A helical minibinder against a bacterial nucleotidyltransferase domain protein

The surface covered by this binder combined a largely hydrophobic helix face, a neighboring strand and a scattering of acidic side chains. It belonged to a bacterial polymerase beta nucleotidyltransferase domain-containing protein, and the binder was a helical miniprotein of 92 residues. All structures and binding effects described here were computed, and none was measured.

Target sequence: MMDYVIAWKDRIRGDEEKRVKLFQEAMDAAIHAAQILVDEFGASKVYLFGSLLNIDDFTIHSDVDIAVEGLKVELYFKALNHIWAILPRGVGIDLVPLEDAGESLKAKIFEIGAILYEKRLAYP

Starting binder sequence: GVEELAERVMEIVRDYPELQEIFEEVLLLIRNNEGMSPPKFRRLVRRRFRILFRAFRKANAERGEVEGEEELEEVLEELLEALVEEVRRRHQ

Folding the sequences together gives this model.
Amino acid sequence: MMDYVIAWKDRIRGDEEKRVKLFQEAMDAAIHAAQILVDEFGASKVYLFGSLLNIDDFTIHSDVDIAVEGLKVELYFKALNHIWAILPRGVGIDLVPLEDAGESLKAKIFEIGAILYEKRLAYP
Amino acid sequence: GVEELAERVMEIVRDYPELQEIFEEVLLLIRNNEGMSPPKFRRLVRRRFRILFRAFRKANAERGEVEGEEELEEVLEELLEALVEEVRRRHQ
């Protein structure tokens, strides 16, 4: 009984440590993806939404959820392919052009989403 | 079925090799995501199909064409429903 309880608690602690590590890796990947979208593919602004906004909502099955403003449609799949290469193993991506987002999702992104990166504008 | 609808998509986009390659990659991703829940699966596949459709329309517009746009939209919707049904059966 005691050895079983100790092994069970050690497994739970190990699972939590893996989850937190993956969260950090997914967040690093999301930031890197945003930089790629803007600097290499010409997007104007990138937002984070979904479970990466709060570590308590994140699971080992979560995706990176990012929305992008100003990405040309013909570049979407090329950009997605570049981003896919930098994701942690087992972490998927949902890349949402704002032009394709429904009004409910847009409102949520603008209310509680986080800006990851945006193109620097010259002042007039 | 799924295979017949996929062949129709390939025929519609036959003049755009880059879209053919993208569609094939999307299909491979779909087949490799057996653990994905049906609602999450529908959301991701619908988004990718809408973007493929927009890319097709843009490519057509650059050639002065409109042929195949309504058909592609209808076939992609049918394909989405067929793919979602396959995922639901696997979860039962």

In the starting model, binder helix 3 made most of the contacts, pairing its lysines and arginines with target Asp63, Glu74, Asp94 and Asp100. Its Ile51 and Leu52 joined Ile22 and Val26 of binder helix 2 around target Phe77. Each trial was made on the working design, meaning the best design up to that point, and was compared with it.

Trial 1. Lysine was put in place of Arg50, a helix 3 residue that only grazed target Asp100. The edit was predicted to be neutral and was not kept. The lysine lay against Asp100 and hydrogen bonded to its backbone, but the closer contact brought no evident advantage.

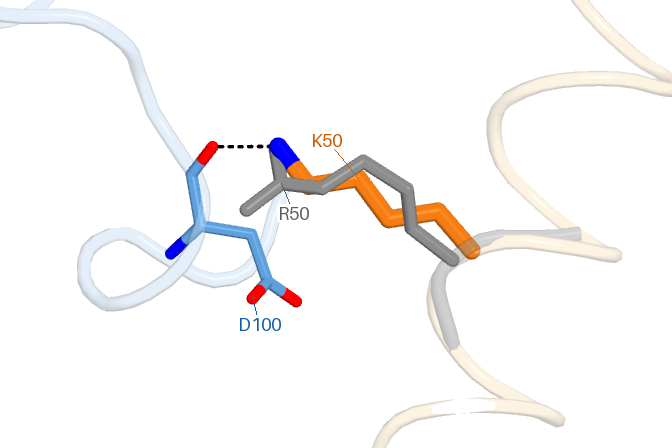
Lysine in place of binder Arg50 beside target Asp100, with the old side chain gray, the new one orange and the target blue. Here and below, any dashes link polar atoms that lie close in one sampled model; a bond that most other predictions lack is treated as absent in the text.

Trial 2. Leucine went in place of Ala55, which made marginal contact from helix 3 with target Val73. The result was a predicted gain, and Leu55 entered the working design. It rested against Val73, Glu74 and Phe77 on the target helix, probably burying surface that a methyl group was too short to reach.

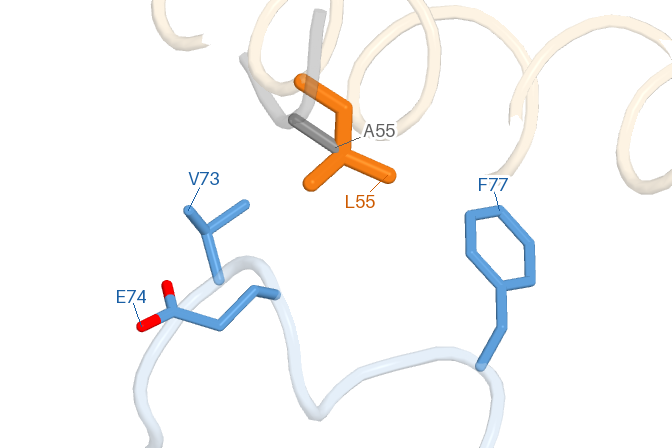
Leucine in place of binder Ala55, with target Val73, Glu74 and Phe77.

Trial 3. Helix 3 received histidine in place of Leu44 and glutamate in place of Arg54. The leucine had leaned on target Asp94, while the arginine had touched target Val73 and formed a salt bridge with Asp100. The calculation was indifferent to the pair, and neither edit was retained. His44 hydrogen bonded to target Asp63 and the backbone of Ile93, whereas Glu54 found no lasting partner. A gain may have offset a loss, or both edits may have mattered little.

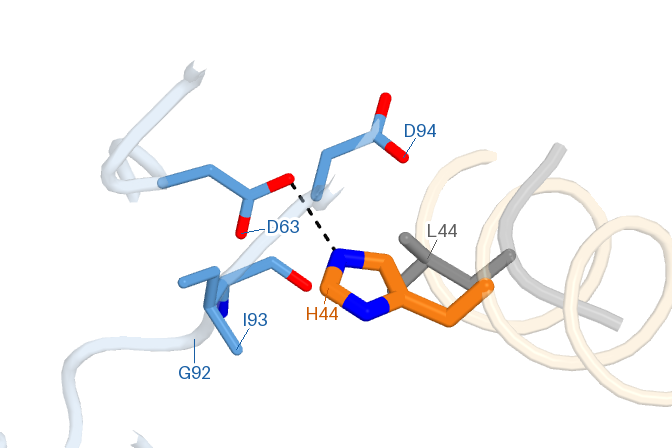
Histidine in place of binder Leu44, with target Asp63, Gly92, Ile93 and Asp94.

Trial 4. Serine was tried in place of Asn33, a helix 2 residue with no persistent target contact. Predicted binding stayed about level, so the working design stood. The serine did not engage the target either, which likely explained the result.

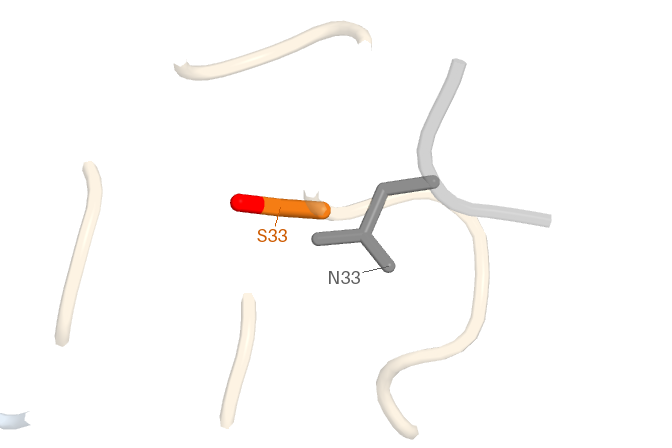
Serine in place of binder Asn33, with no target residue near enough to be drawn.

Trial 5. Glutamate in place of Arg47 was combined with tryptophan in place of Arg54, both on helix 3. Arg47 had paired with target Asp94 and lain against Val96, and Arg54 had contacted target Val73 and Asp100. A large predicted loss followed, and both edits were dropped. The binder could not be placed reliably on the target, leaving no new contacts to interpret. Repulsion between Glu47 and target Asp94 was a plausible cause, although the bulky tryptophan could also have contributed.

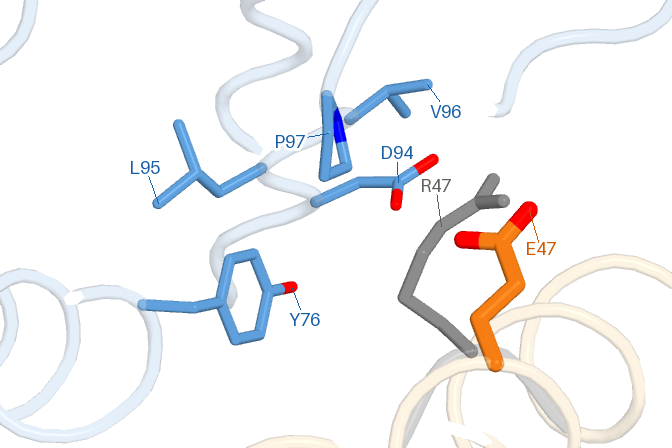
Glutamate in place of binder Arg47, with target Tyr76 and Asp94 through Pro97.

Trial 6. Arginine was put in place of Ile22, which sat on helix 2 against target Phe77. This was predicted to be neutral and was not carried forward. Arg22 still met the ring, and binder Leu52 made firmer contact with it. The hydrocarbon stretch of the arginine may have been an adequate substitute for isoleucine.

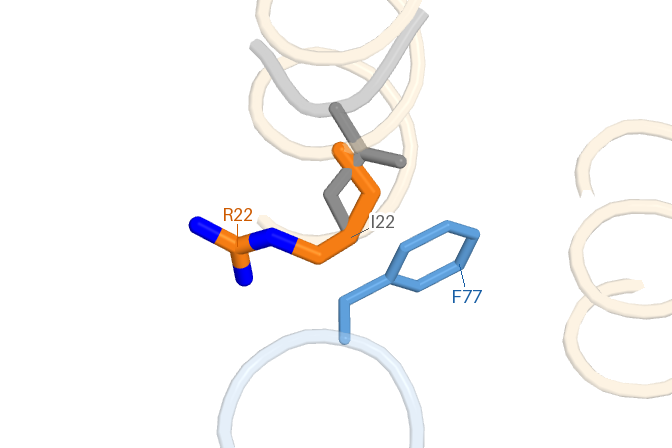
Arginine in place of binder Ile22, with target Phe77.

Trial 7. Phenylalanine went in place of Leu52 on helix 3, which in the working design only brushed target Phe77. The calculation favored the edit, and it was kept. Phe52 now packed against the target ring, suggesting that a larger, aromatic side chain filled the space better. Nearby, binder Leu29 reached target Leu80, and binder Arg48 gained a hydrogen bond to the backbone of target Ile93.

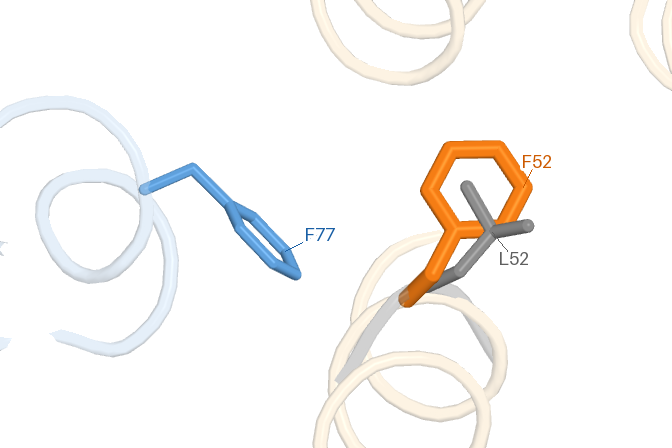
Phenylalanine in place of binder Leu52, with target Phe77.

Trial 8. Lysine was tried in place of Arg47, the partner of Asp94 and Val96 on the target strand. The edit was predicted to be strongly deleterious, so arginine stayed. Lys47 preserved the salt bridge but not the Val96 contact, and binder Leu44, Arg48 and Arg54 lost their respective contacts with target Asp94, Ile93 and Val73. Positive charge alone appeared insufficient. The longer reach and flat guanidinium group of arginine may have held helix 3 in a position that lysine could not support.

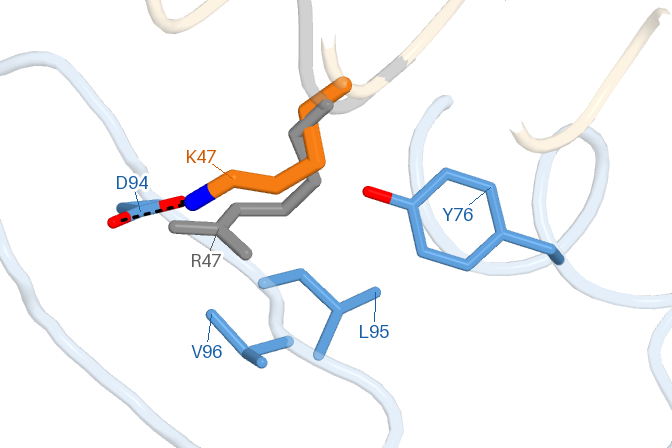
Lysine in place of binder Arg47, with target Tyr76, Asp94, Leu95 and Val96.

Trial 9. Serine in place of Asn33 was combined with glycine in place of Arg48. The asparagine had by now come into faint contact with target Gly92. The arginine, on helix 3, had lain across target Phe77 and Leu80 and hydrogen bonded to the Ile93 backbone. The pair gave a large predicted gain, and both edits joined the working design. Ser33 settled against target Trp84, and binder Glu25 picked up target Phe77, Lys78 and Asn81. Gly48 hardly reached Phe77, and helix 3 gave up some other packing. Removing the long arginine may have let helix 2 close onto the target helix, outweighing the usual cost of glycine in a helix. The serine alone had done little on an earlier design in trial 4, but glycine was never tried alone, so the gain could have needed both.

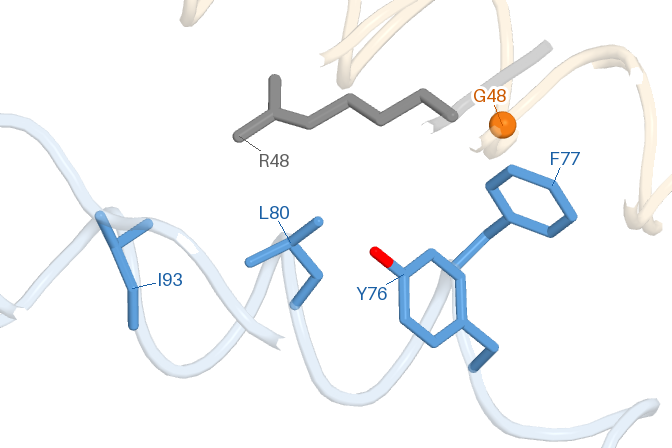
Glycine in place of binder Arg48, with target Tyr76, Phe77, Leu80 and Ile93.

Trial 10. Alanine was put in place of Ser33, which rested on target Trp84. The calculation showed no real preference, and serine remained. Alanine touched the same tryptophan, implying that the hydroxyl group was dispensable.

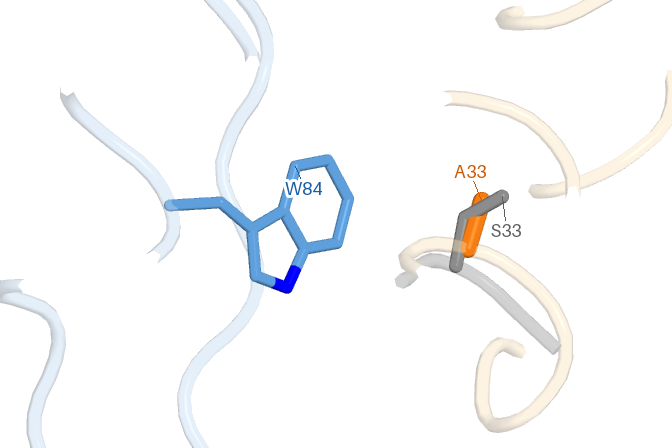
Alanine in place of binder Ser33, with target Trp84.

Trial 11. Alanine went in place of Leu55, which covered target Val73 and Glu74. This brought a predicted loss and was discarded. Ala55 retained only Val73, and binder Lys58 lost its salt bridge to target Glu74. New contacts from binder Arg43 and Ile51 to target Asp63 and Pro97 apparently did not compensate. As in trial 2, the broader packing of leucine seemed to be the advantage.

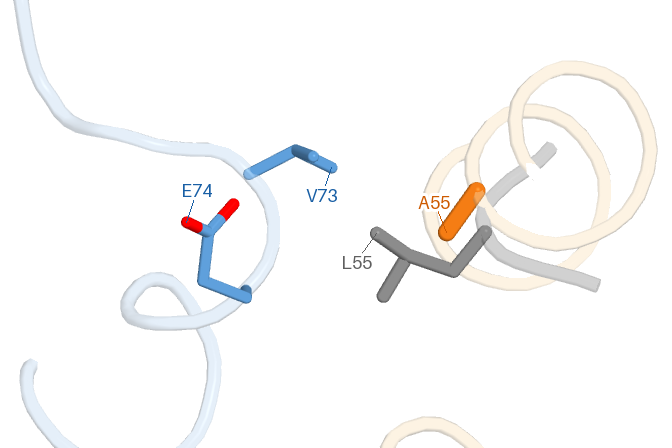
Alanine in place of binder Leu55, with target Val73 and Glu74.

Trial 12. Histidine was tried in place of Arg43, which formed a salt bridge from helix 3 to target Asp94. Neither gain nor loss was predicted, and the edit was set aside. His43 hydrogen bonded to the same aspartate. With binder Arg47 also paired there, a second positive charge may have added little.

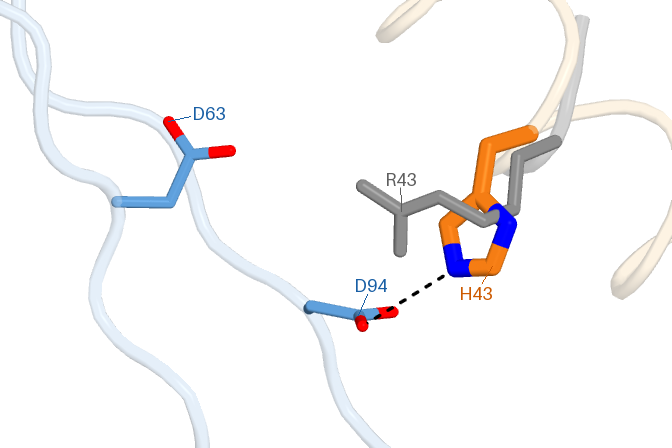
Histidine in place of binder Arg43, with target Asp63 and Asp94.

Trial 13. Tyrosine in place of Asn32 accompanied histidine in place of Arg43. On helix 2, Asn32 had hydrogen bonded to target Asn81 and met Trp84 through packing and a backbone hydrogen bond, while Arg43 had paired with target Asp94. The combination was disfavored by the calculation and was not kept. Tyr32 touched both Asn81 and Trp84 without those hydrogen bonds, and His43 scarcely reached Asp94. Since histidine alone had been neutral, the likelier cause was the exchange of a compact hydrogen-bonding amide for a bulky ring.

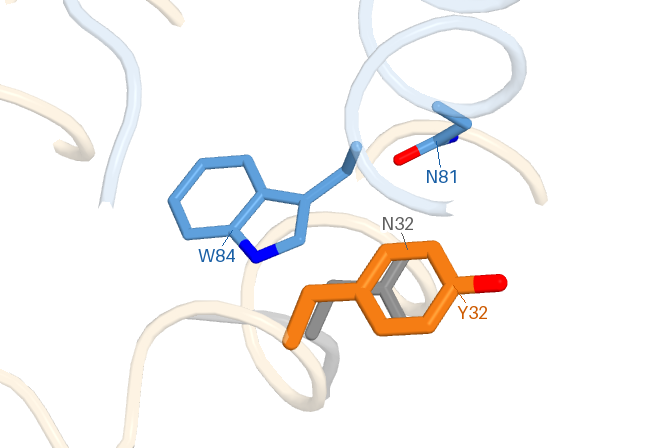
Tyrosine in place of binder Asn32, with target Asn81 and Trp84.

Trial 14. Alanine was put in place of Arg43, the residue that shared target Asp94 with binder Arg47. The edit was predicted to be neutral, leaving the working design unchanged. Ala43 had no stable target contact, strengthening the inference that this salt bridge was redundant.

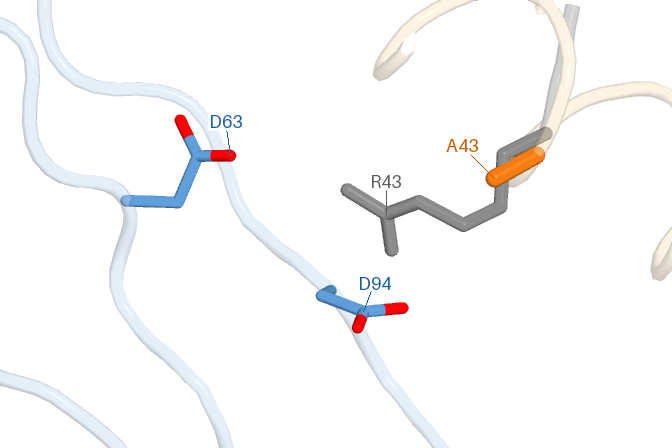
Alanine in place of binder Arg43, with target Asp63 and Asp94.

Trial 15. Aspartate went in place of Lys58, the helix 3 salt-bridge partner of target Glu74. Predicted binding was essentially unchanged, and lysine was retained. Asp58 made no sustained contact with the target. The original pair may have been exposed enough for water to screen both attraction and repulsion.

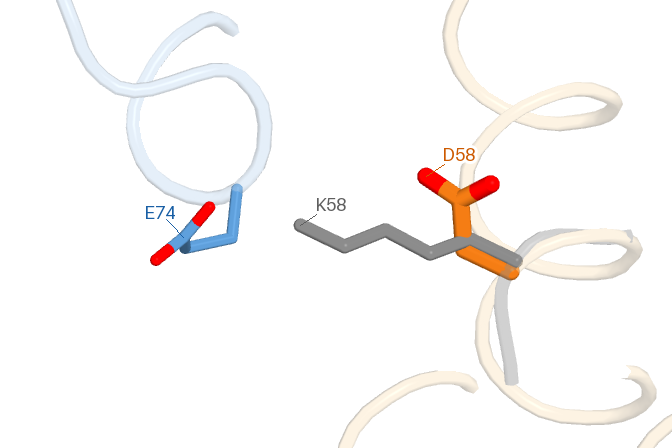
Aspartate in place of binder Lys58, with target Glu74.

Trial 16. Tyrosine was tried in place of Leu29, a helix 2 residue lying among target Phe77, Leu80 and Trp84, with a backbone hydrogen bond to Asn81. The edit was predicted to be deleterious and was not adopted. Tyr29 kept all those contacts except Trp84, which also parted from binder Ser33 and Leu44. Binder Lys40 lost its hydrogen bond to the backbone of target His61, although binder Met36 and Leu44 picked up target Gly92 and Asp94. The longer, rigid ring probably disturbed the fit around the tryptophan.

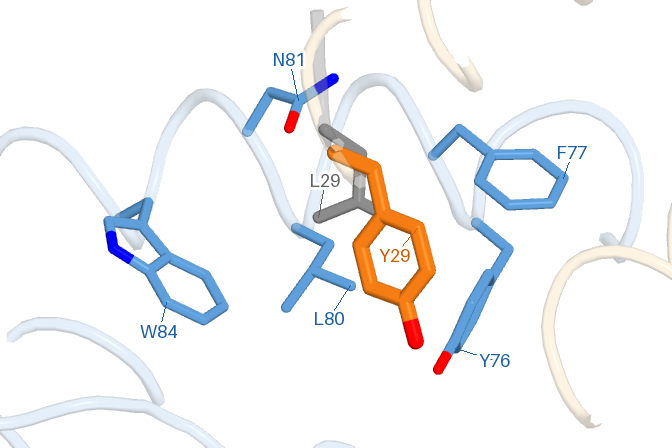
Tyrosine in place of binder Leu29, with target Tyr76, Phe77, Leu80, Asn81 and Trp84.

The best design overall came from trial 9 and represented a large predicted gain over the start, with a confidently modelled interface. It carried serine in place of Asn33, glycine in place of Arg48, phenylalanine in place of Leu52 and leucine in place of Ala55.

Final binder sequence: GVEELAERVMEIVRDYPELQEIFEEVLLLIRNSEGMSPPKFRRLVRRGFRIFFRLFRKANAERGEVEGEEELEEVLEELLEALVEEVRRRHQ

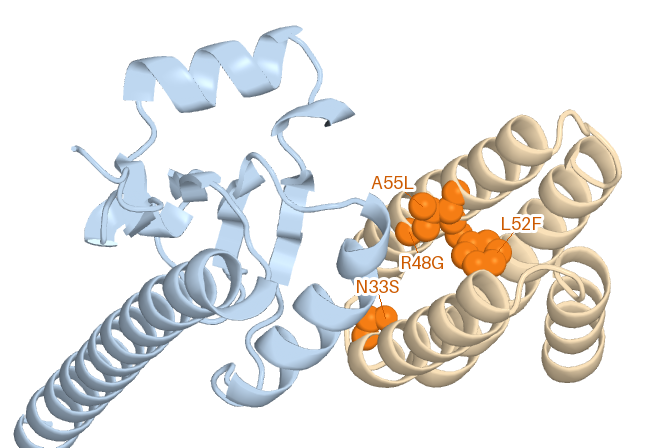
The final complex, with the target pale blue, the binder pale orange and the side chains that differ from the start as orange spheres.

The predictions favored a binder fitted closely along the target helix from Val73 to Trp84. That meant leucine at binder position 55 over target Val73 and Glu74, phenylalanine at 52 against target Phe77, and leucine at 29 among target Phe77, Leu80 and Trp84. They also favored glycine at 48 together with serine or alanine at 33, and probably a hydrogen-bonding asparagine at 32. Binder Glu25, Val26 and Ile51 contacted the same helix but were never varied.

Among the charged binder positions, the calculation most clearly preferred arginine at 47, facing target Asp94. It tolerated losing the salt bridges at 43 and 58, and at 54 in one paired edit, and it accepted the substitutions tried at 22 and 50. The choices to avoid, on these predictions, were replacing Arg47 even with lysine, shortening Leu55 to alanine, and placing tyrosine near target Trp84 at binder position 29 or, most likely, 32.